Reading an Interface Through Its Edits: A Minibinder on a Thiol-Disulfide Oxidoreductase

The target is a thiol-disulfide oxidoreductase from Streptomycetaceae; the sequence shown may be one domain of it. Enzymes of this broad class use cysteine chemistry to make, break or exchange disulfide bonds. The binder is a 93-residue minibinder. All structures and outcomes below are computed, not measured, so real binding could differ from what the models predict.

Target sequence: MSEPVIVFDGTCGFCRTTVMHLARSRRLRLSGRLRAYQAVDLAIYGLTEQDARERMWLMHDGHLQGGAQAFAAWFATGSPVARRIGRALTLPGVRQVAEATYRLIARNRHRIPGPWEHTCAI

Starting design: SKEVRRIRRRFKRIAAEFKNMEYTEDTEALIFVLAKQYVRNMKKALGLEESEALSEHDIKLMVSRVFKAGKEKGKSLYDVMLIIMAIVNVNLN

The predicted pose of the binder on its target:
Amino acid sequence: MSEPVIVFDGTCGFCRTTVMHLARSRRLRLSGRLRAYQAVDLAIYGLTEQDARERMWLMHDGHLQGGAQAFAAWFATGSPVARRIGRALTLPGVRQVAEATYRLIARNRHRIPGPWEHTCAI
Amino acid sequence: SKEVRRIRRRFKRIAAEFKNMEYTEDTEALIFVLAKQYVRNMKKALGLEESEALSEHDIKLMVSRVFKAGKEKGKSLYDVMLIIMAIVNVNLN
């Protein structure tokens, strides 16, 4: 069984900070390797550079998931609390809201204030 | 200049994110990506061409050496990133 791999935009401050904070959470105890898309061969994951720039991805046991569903799958690797959050994200209604929220944040991530000035330069 | 100071301050802030990160192949790769971005931003701010001074190969080698030395000496990855920043600053002056 392989360890999950989280593929994210390493130069996007918002994206990187979020992934690193979640990975450090002692309450969530999430599993997985954190790989900046800039540092890996995206063909191994079946991804284009554009795919990786647009959203976060999770690869586990040959299954690739993106966006809000990548977060759900990542949380499923964690503590009982994390697994509950992950399951909740897959519920009808919640899933649609989570994915819509994810898309809104992803489109506007360069406008979100914080320590990531200039890291999501496009 | 103001822009150079801003870039350095931001890199220090990013470096602080690494205080509790472990020495792994993945963290070395991420630090390399961030070091490349830092060098690119600094070259722009200093009016240097992409081909001047630190090449991608130079940056890769520098990161690899500082990462290895930091691990051997028990330094945090925060300290590793600050050392990388210092080396870049010296090389772009």

In its modelled pose, the starting design laid two helices on the target. On helix 1, the binder's R10 lay against the target's E117 and T119 and hydrogen-bonded to the backbone of E117. Further along, R13 met P115, I14 lay against R16, F18 touched M20, and E17 paired its negative charge with R16 while hydrogen-bonding to T17. In the loop that followed, M21 rested on M20 and R24. On helix 2, E25 and D26 faced the positive charges of the target's R33 and R35. Beyond them, L30 sat among F8, G10 and R16, L34 also met R16, V33 covered Q38 and A39, and Q37 reached T11. The site therefore mixes greasy patches with many arginines. In each round below, edits were made to the parent sequence, meaning the best design so far.

1. Round 1 tested L30V in the middle of helix 2, and it is predicted to weaken binding. The parent sequence stayed as it was. L30 had nestled against the target's F8, G10 and R16, whereas V30 kept no lasting contact and the whole binder settled in a different pose. Valine is smaller than leucine, so it probably filled this spot less well.

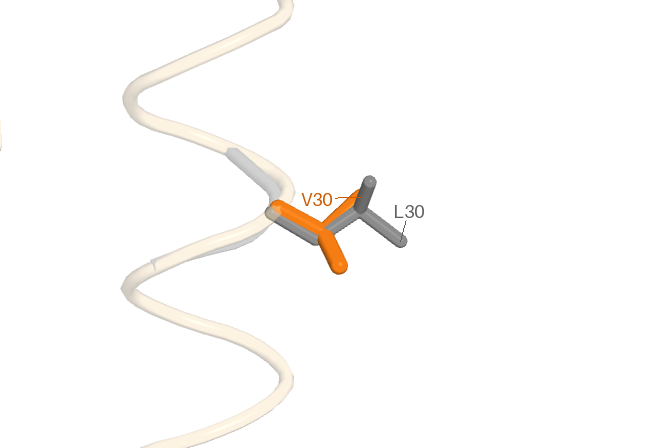
Close-up of L30V with the old binder laid onto the new pose, old side chain gray and new one orange; no target residue, which would be blue, is close enough to be drawn. The close-ups each come from a single predicted structure, whose polar contacts are dashed; the text counts only contacts that most of the models share.

2. Round 2 combined R10E/I14M/V33A, two edits on helix 1 and one on helix 2. The set is predicted to be neutral, and the parent sequence was kept. R10 had held E117, I14 had leaned on R16, and V33 had covered Q38 and A39; all three contacts vanished as the pose shifted. The lost contacts don't explain why the prediction held level, and the three effects cannot be separated.

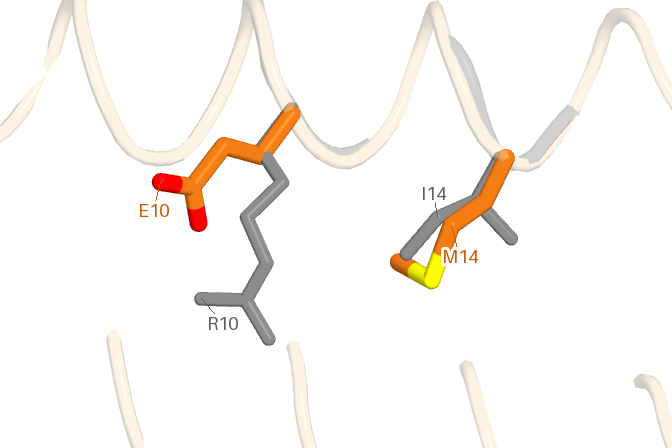
Close-up of R10E and I14M with the old binder laid onto the new pose; no target residue is close enough to be drawn.

3. Round 3 paired R6Q/F18L, both on helix 1. In silico it performed about as well as the parent sequence, which was retained. R6 had only grazed the target's E117, and F18 had rested on M20. Neither replacement held a lasting contact in the altered pose. Leucine is still hydrophobic, which may have softened the loss of the aromatic ring.

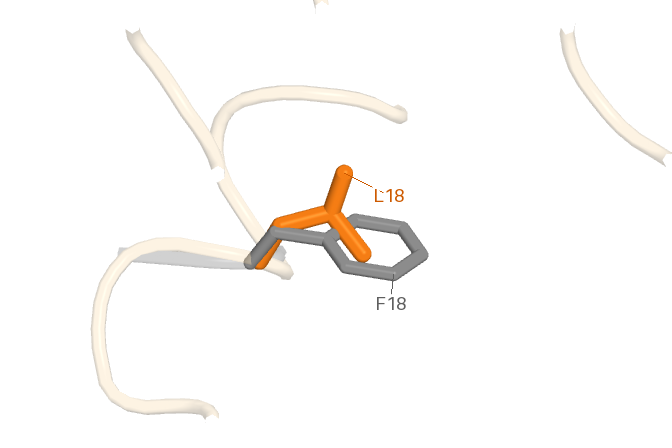
Close-up of F18L with the old binder laid onto the new pose; no target residue is close enough to be drawn.

4. Round 4 made the single edit N20G, in the loop between the helices. It is predicted to leave binding essentially unchanged, so the parent sequence was not replaced. N20 had little more than a glancing contact with the target's R24, and G20 had none. Meanwhile the backbone of the neighbouring K19 picked up a hydrogen bond to R24. That gain may have offset the small loss.

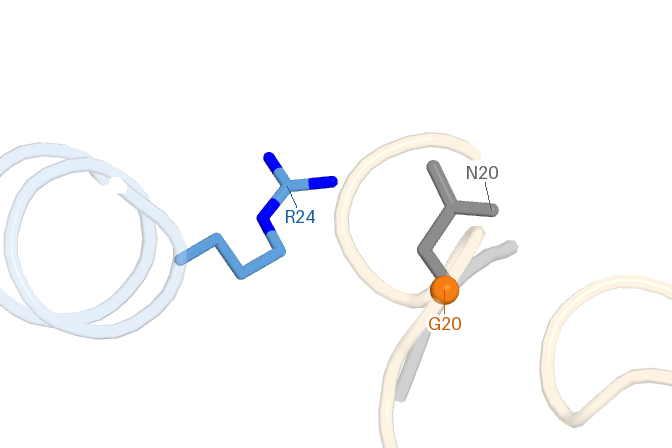
Close-up of N20G beside the target's R24.

5. Round 5 changed R6E, near the start of helix 1, reversing the residue's charge. The edit is predicted to be neutral, and the parent sequence carried on. R6 had lightly touched the target's E117, and E6 made no lasting contact. Two negative charges would be expected to repel, but the original touch was probably too slight for the swap to matter.

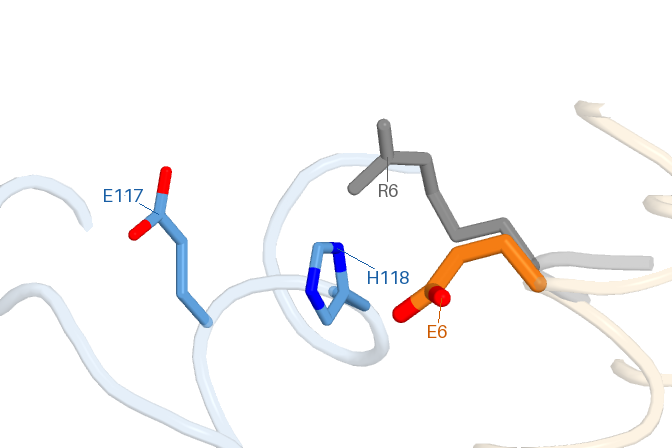
Close-up of R6E near the target's E117 and H118.

6. Round 6 joined N20F/E25G, one edit in the loop and one at the start of helix 2. Together they are predicted to destabilize the complex severely, and the parent sequence was kept. N20 had contributed only a light touch on R24, but E25 had formed a salt bridge with the target's R33. Neither new residue held the target, and the pose changed. Glycine has no charge to offer an arginine, which may be part of the cause, though the pair was never split.

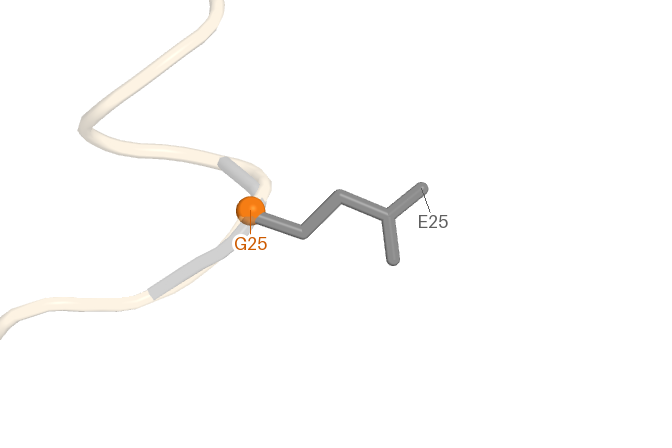
Close-up of E25G with the old binder laid onto the new pose; no target residue is close enough to be drawn.

7. Round 7 tried E17N on helix 1. The prediction barely moved, and the parent sequence remained. E17 had paired with the target's R16 and hydrogen-bonded to T17. Asparagine is polar but uncharged, so it cannot form that salt bridge, and N17 made no lasting contact in a changed pose. The listed contacts do not show what made up for the loss.

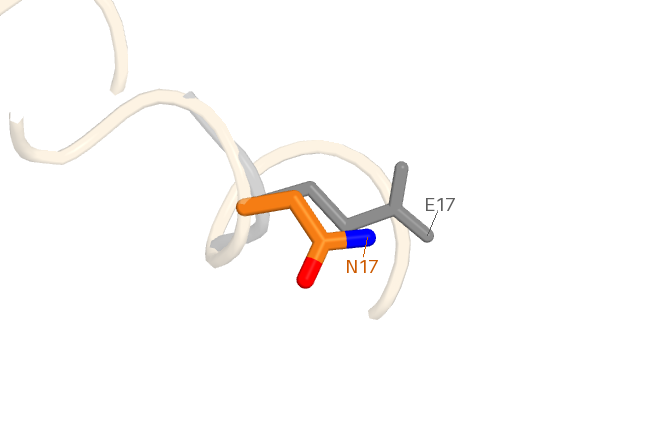
Close-up of E17N with the old binder laid onto the new pose; no target residue is close enough to be drawn.

8. Round 8 returned to position 6 with R6D. It is predicted to be neutral, and the parent sequence went forward unaltered. Aspartate, like the glutamate of round 5, carries a negative charge, and it too lost the faint touch on the target's E117. The likeliest reading is that this position lies at the edge of the interface and contributes little.

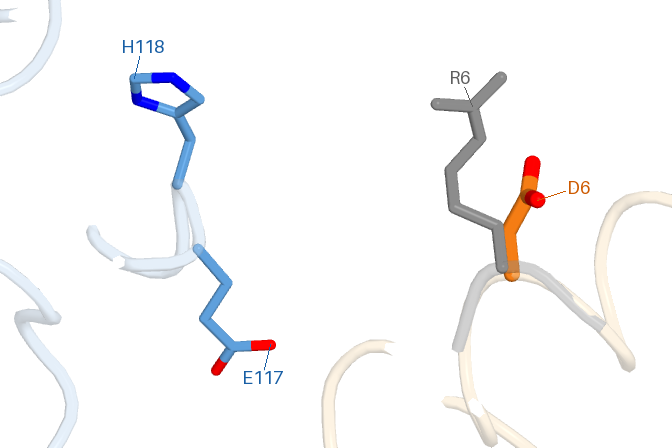
Close-up of R6D near the target's E117 and H118.

9. Round 9 combined E25D/Q37S, both on helix 2. The pair underperforms the parent sequence in silico, and it was set aside. E25 had bridged to the target's R33, and Q37 had rested on T11; neither D25 nor S37 kept its contact, and the pose moved. Both new side chains are shorter, so reduced reach is a reasonable inference, but the two edits cannot be judged apart.

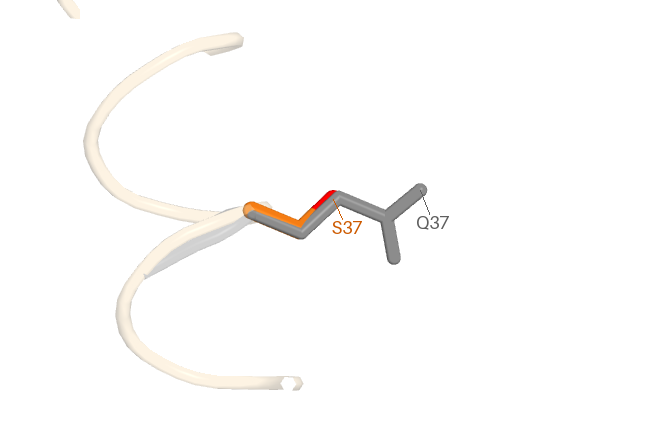
Close-up of Q37S with the old binder laid onto the new pose; no target residue is close enough to be drawn.

10. Round 10 brought together I14V/N20E/D26L, covering helix 1, the loop and helix 2. The set is predicted to diminish binding drastically, and the parent sequence stood. I14 had leaned on R16, N20 had skimmed R24, and D26 had formed salt bridges with the target's R33 and R35. The model gave no trustworthy placement for the variant, so its new contacts cannot be read. Leucine does remove a negative charge that faced two arginines, a plausible contributor.

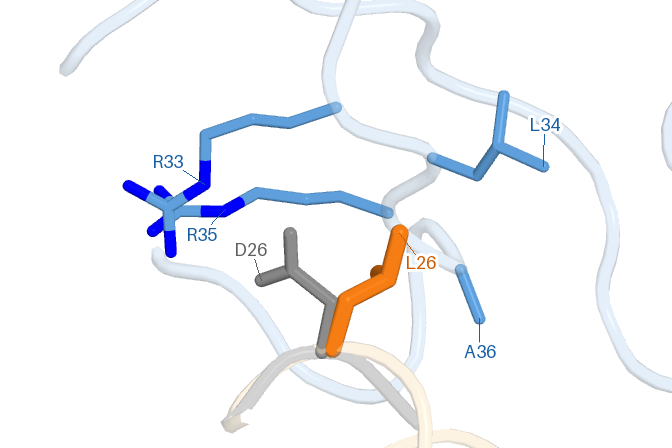
Close-up of D26L, with the variant laid onto the earlier design's pose, near the target's R33, L34, R35 and A36.

11. Round 11 made one edit, F32W, on helix 2. It is predicted to strengthen binding, and it was carried into the parent sequence. F32 had made no lasting contact with the target, while W32 rested on A39. Tryptophan keeps the aromatic character but is larger, which probably let it cover a surface that phenylalanine missed. On helix 1, I14 also gained contact with E117.

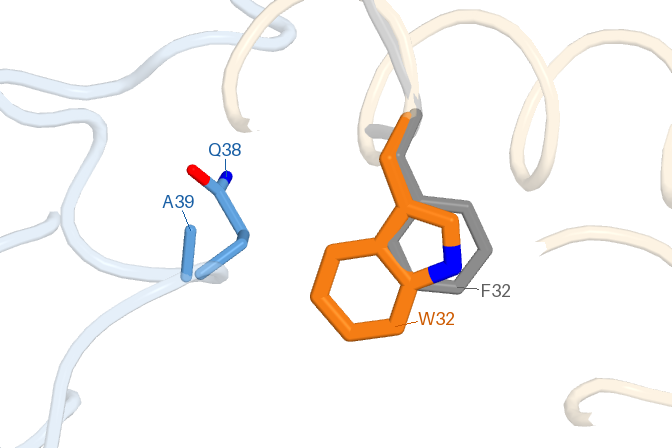
Close-up of F32W near the target's Q38 and A39.

12. Round 12 tested F18M/V33L/Q37H on the parent sequence that now held W32. The trio is predicted to be neutral and was not adopted. F18 had touched M20, V33 had covered Q38 and A39, and Q37 had met T11; the replacements held none of these in a shifted pose. Methionine and leucine remain hydrophobic, which may have limited the cost, but the contacts do not settle the matter.

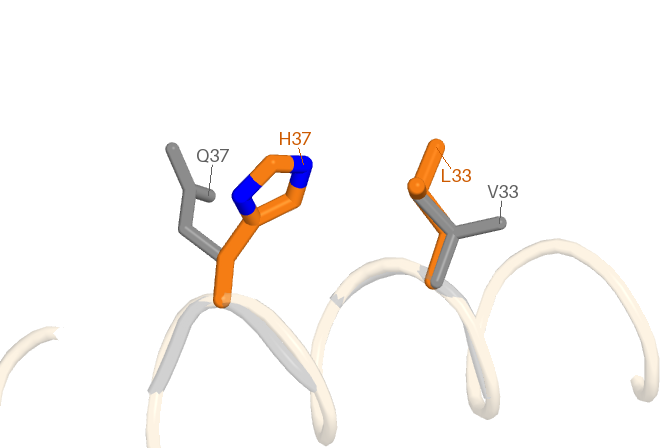
Close-up of V33L and Q37H with the old binder laid onto the new pose; no target residue is close enough to be drawn.

13. Round 13 paired E25D/L30M on helix 2. The combination is predicted to weaken binding sharply, so the parent sequence was left alone. In this parent E25 only skimmed the target's R33, while L30 still sat against F8, G10 and R16. Both positions lost their contacts as the pose changed. Methionine is hydrophobic but more flexible than leucine, and may have fitted less well; the share due to E25D is unknown.

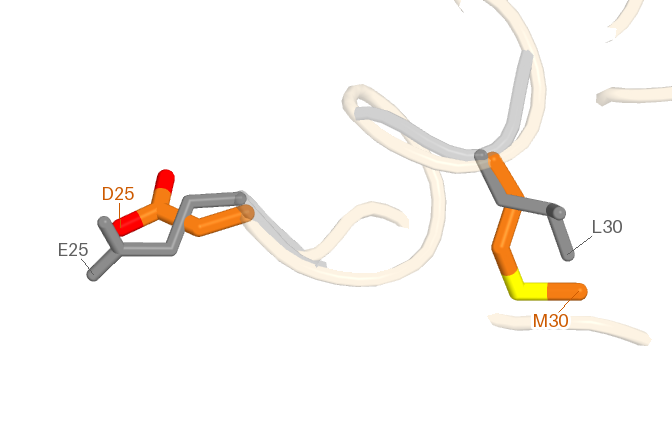
Close-up of L30M and E25D with the old binder laid onto the new pose; no target residue is close enough to be drawn.

14. Round 14 joined M21Y/K36R, in the loop and on helix 2. Together they are predicted to boost binding, and both entered the parent sequence. Y21 rested on the target's M20 and R24, just as M21 had, and R36 touched Q38 as lightly as K36 had. Elsewhere, the D26 side chain gained a hydrogen bond to the backbone of L34, while I14 lost its contact with R16 and E17 its hydrogen bond to T17. Tyrosine's aromatic ring may suit the loop site, but neither edit was isolated.

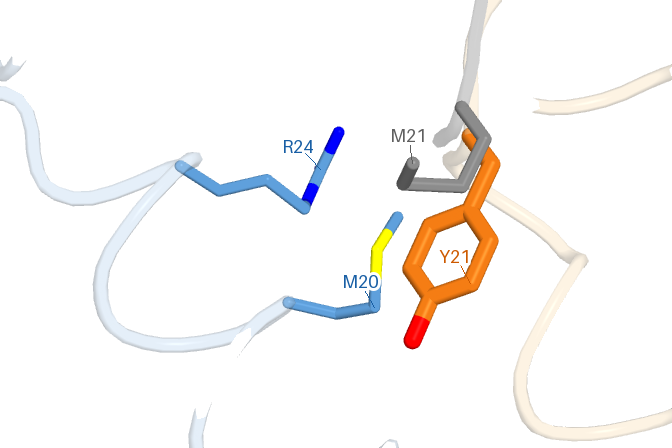
Close-up of M21Y near the target's M20 and R24.

15. Round 15 combined R10L/E17D/L30F. The trio is predicted to be strongly deleterious, and the parent sequence was kept. R10 had formed a salt bridge with the target's E117, E17 had paired with R16, and L30 had filled its place against F8, G10 and R16. All three contacts disappeared in a different pose. Leucine cannot replace arginine's charge, and phenylalanine is bulkier than leucine, so either change could have contributed.

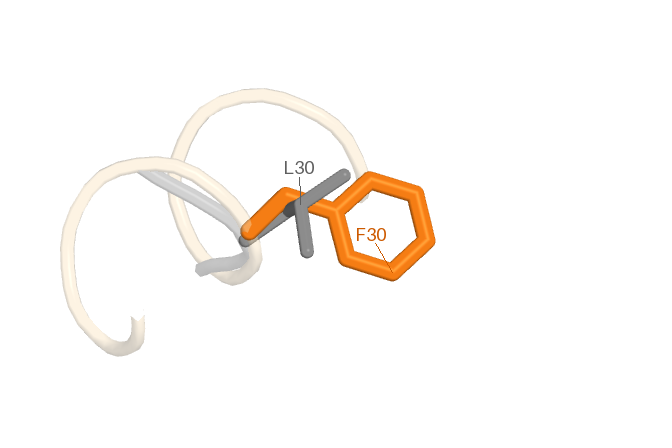
Close-up of L30F with the old binder laid onto the new pose; no target residue is close enough to be drawn.

16. Round 16 tested N20Y/A29E/K71E, in the loop, on helix 2 and on helix 3. The set is predicted to stabilize the complex, and all three edits joined the parent sequence. A29 had only brushed A39; E29 lay against R35 and A39 and formed a salt bridge with R35. Position 20 kept its backbone hydrogen bond to R24, and position 71 touched nothing before or after. V33 also reached A36, and the R36 side chain hydrogen-bonded to the backbone of Q38. The new opposite-charge pair is the clearest likely reason, though the edits were not separated.

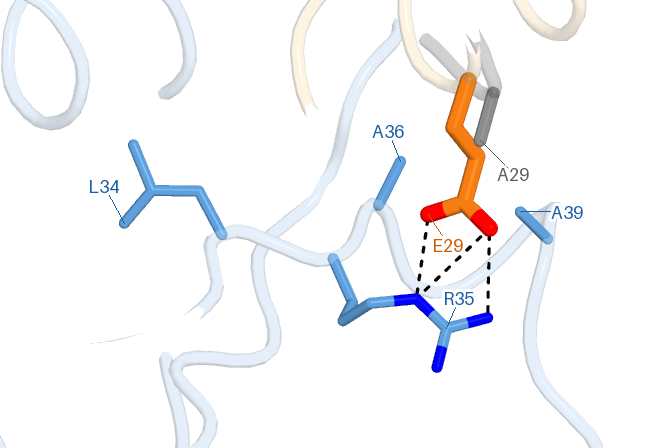
Close-up of A29E near the target's L34, R35, A36 and A39.

17. Round 17 tried E17H/Y20L/Q37W. It is predicted to weaken binding, so the parent sequence from round 16 was retained. E17 had paired with the target's R16 and rested on T17, the backbone of Y20 had hydrogen-bonded to R24, and Q37 had met T11. None of these contacts survived the change of pose. Histidine lacks glutamate's negative charge, which may have hurt beside an arginine, but the blame cannot be assigned.

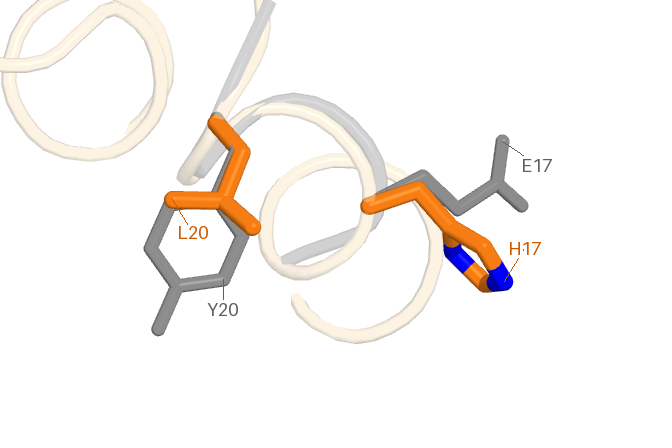
Close-up of E17H and Y20L with the old binder laid onto the new pose; no target residue is close enough to be drawn.

The overall best is therefore the round 16 design, which carries N20Y, M21Y, A29E, F32W, K36R and K71E. It is predicted to bind far more strongly than the starting design, and its modelled interface is confident.

Final design: SKEVRRIRRRFKRIAAEFKYYEYTEDTEELIWVLARQYVRNMKKALGLEESEALSEHDIKLMVSRVFKAGEEKGKSLYDVMLIIMAIVNVNLN

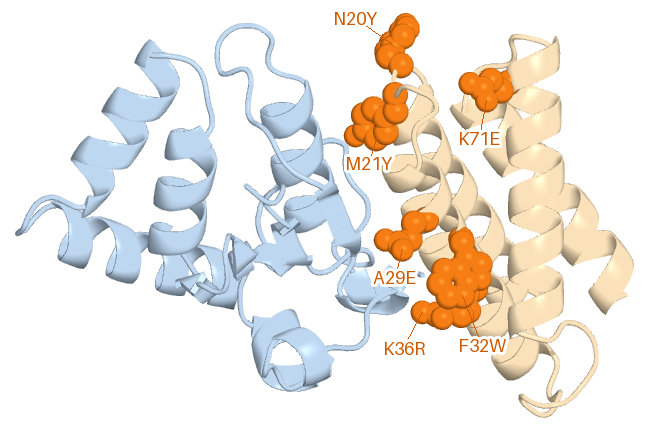
The whole final complex, with the target pale blue, the binder pale orange, and the side chains that differ from the start shown as orange spheres.

What does this target want from a binder? The predictions favor a hydrophobic side chain of leucine's size at position 30, against F8, G10 and R16. Valine alone did worse there, and methionine and phenylalanine appeared only in sets that failed badly. They also favor tryptophan at position 32, where a single edit showed the gain beside A39.

The target's arginines call for negative charge on helix 2. In the final model, E25 and D26 pair with R33, and E29 pairs with R35. Removing or shortening E25, or making D26 greasy, occurred only in sets that lost ground, so caution is advised without firm proof. Tyrosine at 21 and arginine at 36 came in together, as did tyrosine at 20 and glutamate at 29, so their separate worth is unknown.

On helix 1, E17 pairs with R16 in the final model, yet E17N alone was neutral, so that charge looks helpful rather than essential. Position 6 tolerated either acid. Positions 18 and 33 accepted other hydrophobic residues within neutral sets, and so seem forgiving. The main things to avoid are disturbing L30 and giving up negative charge opposite R33 and R35.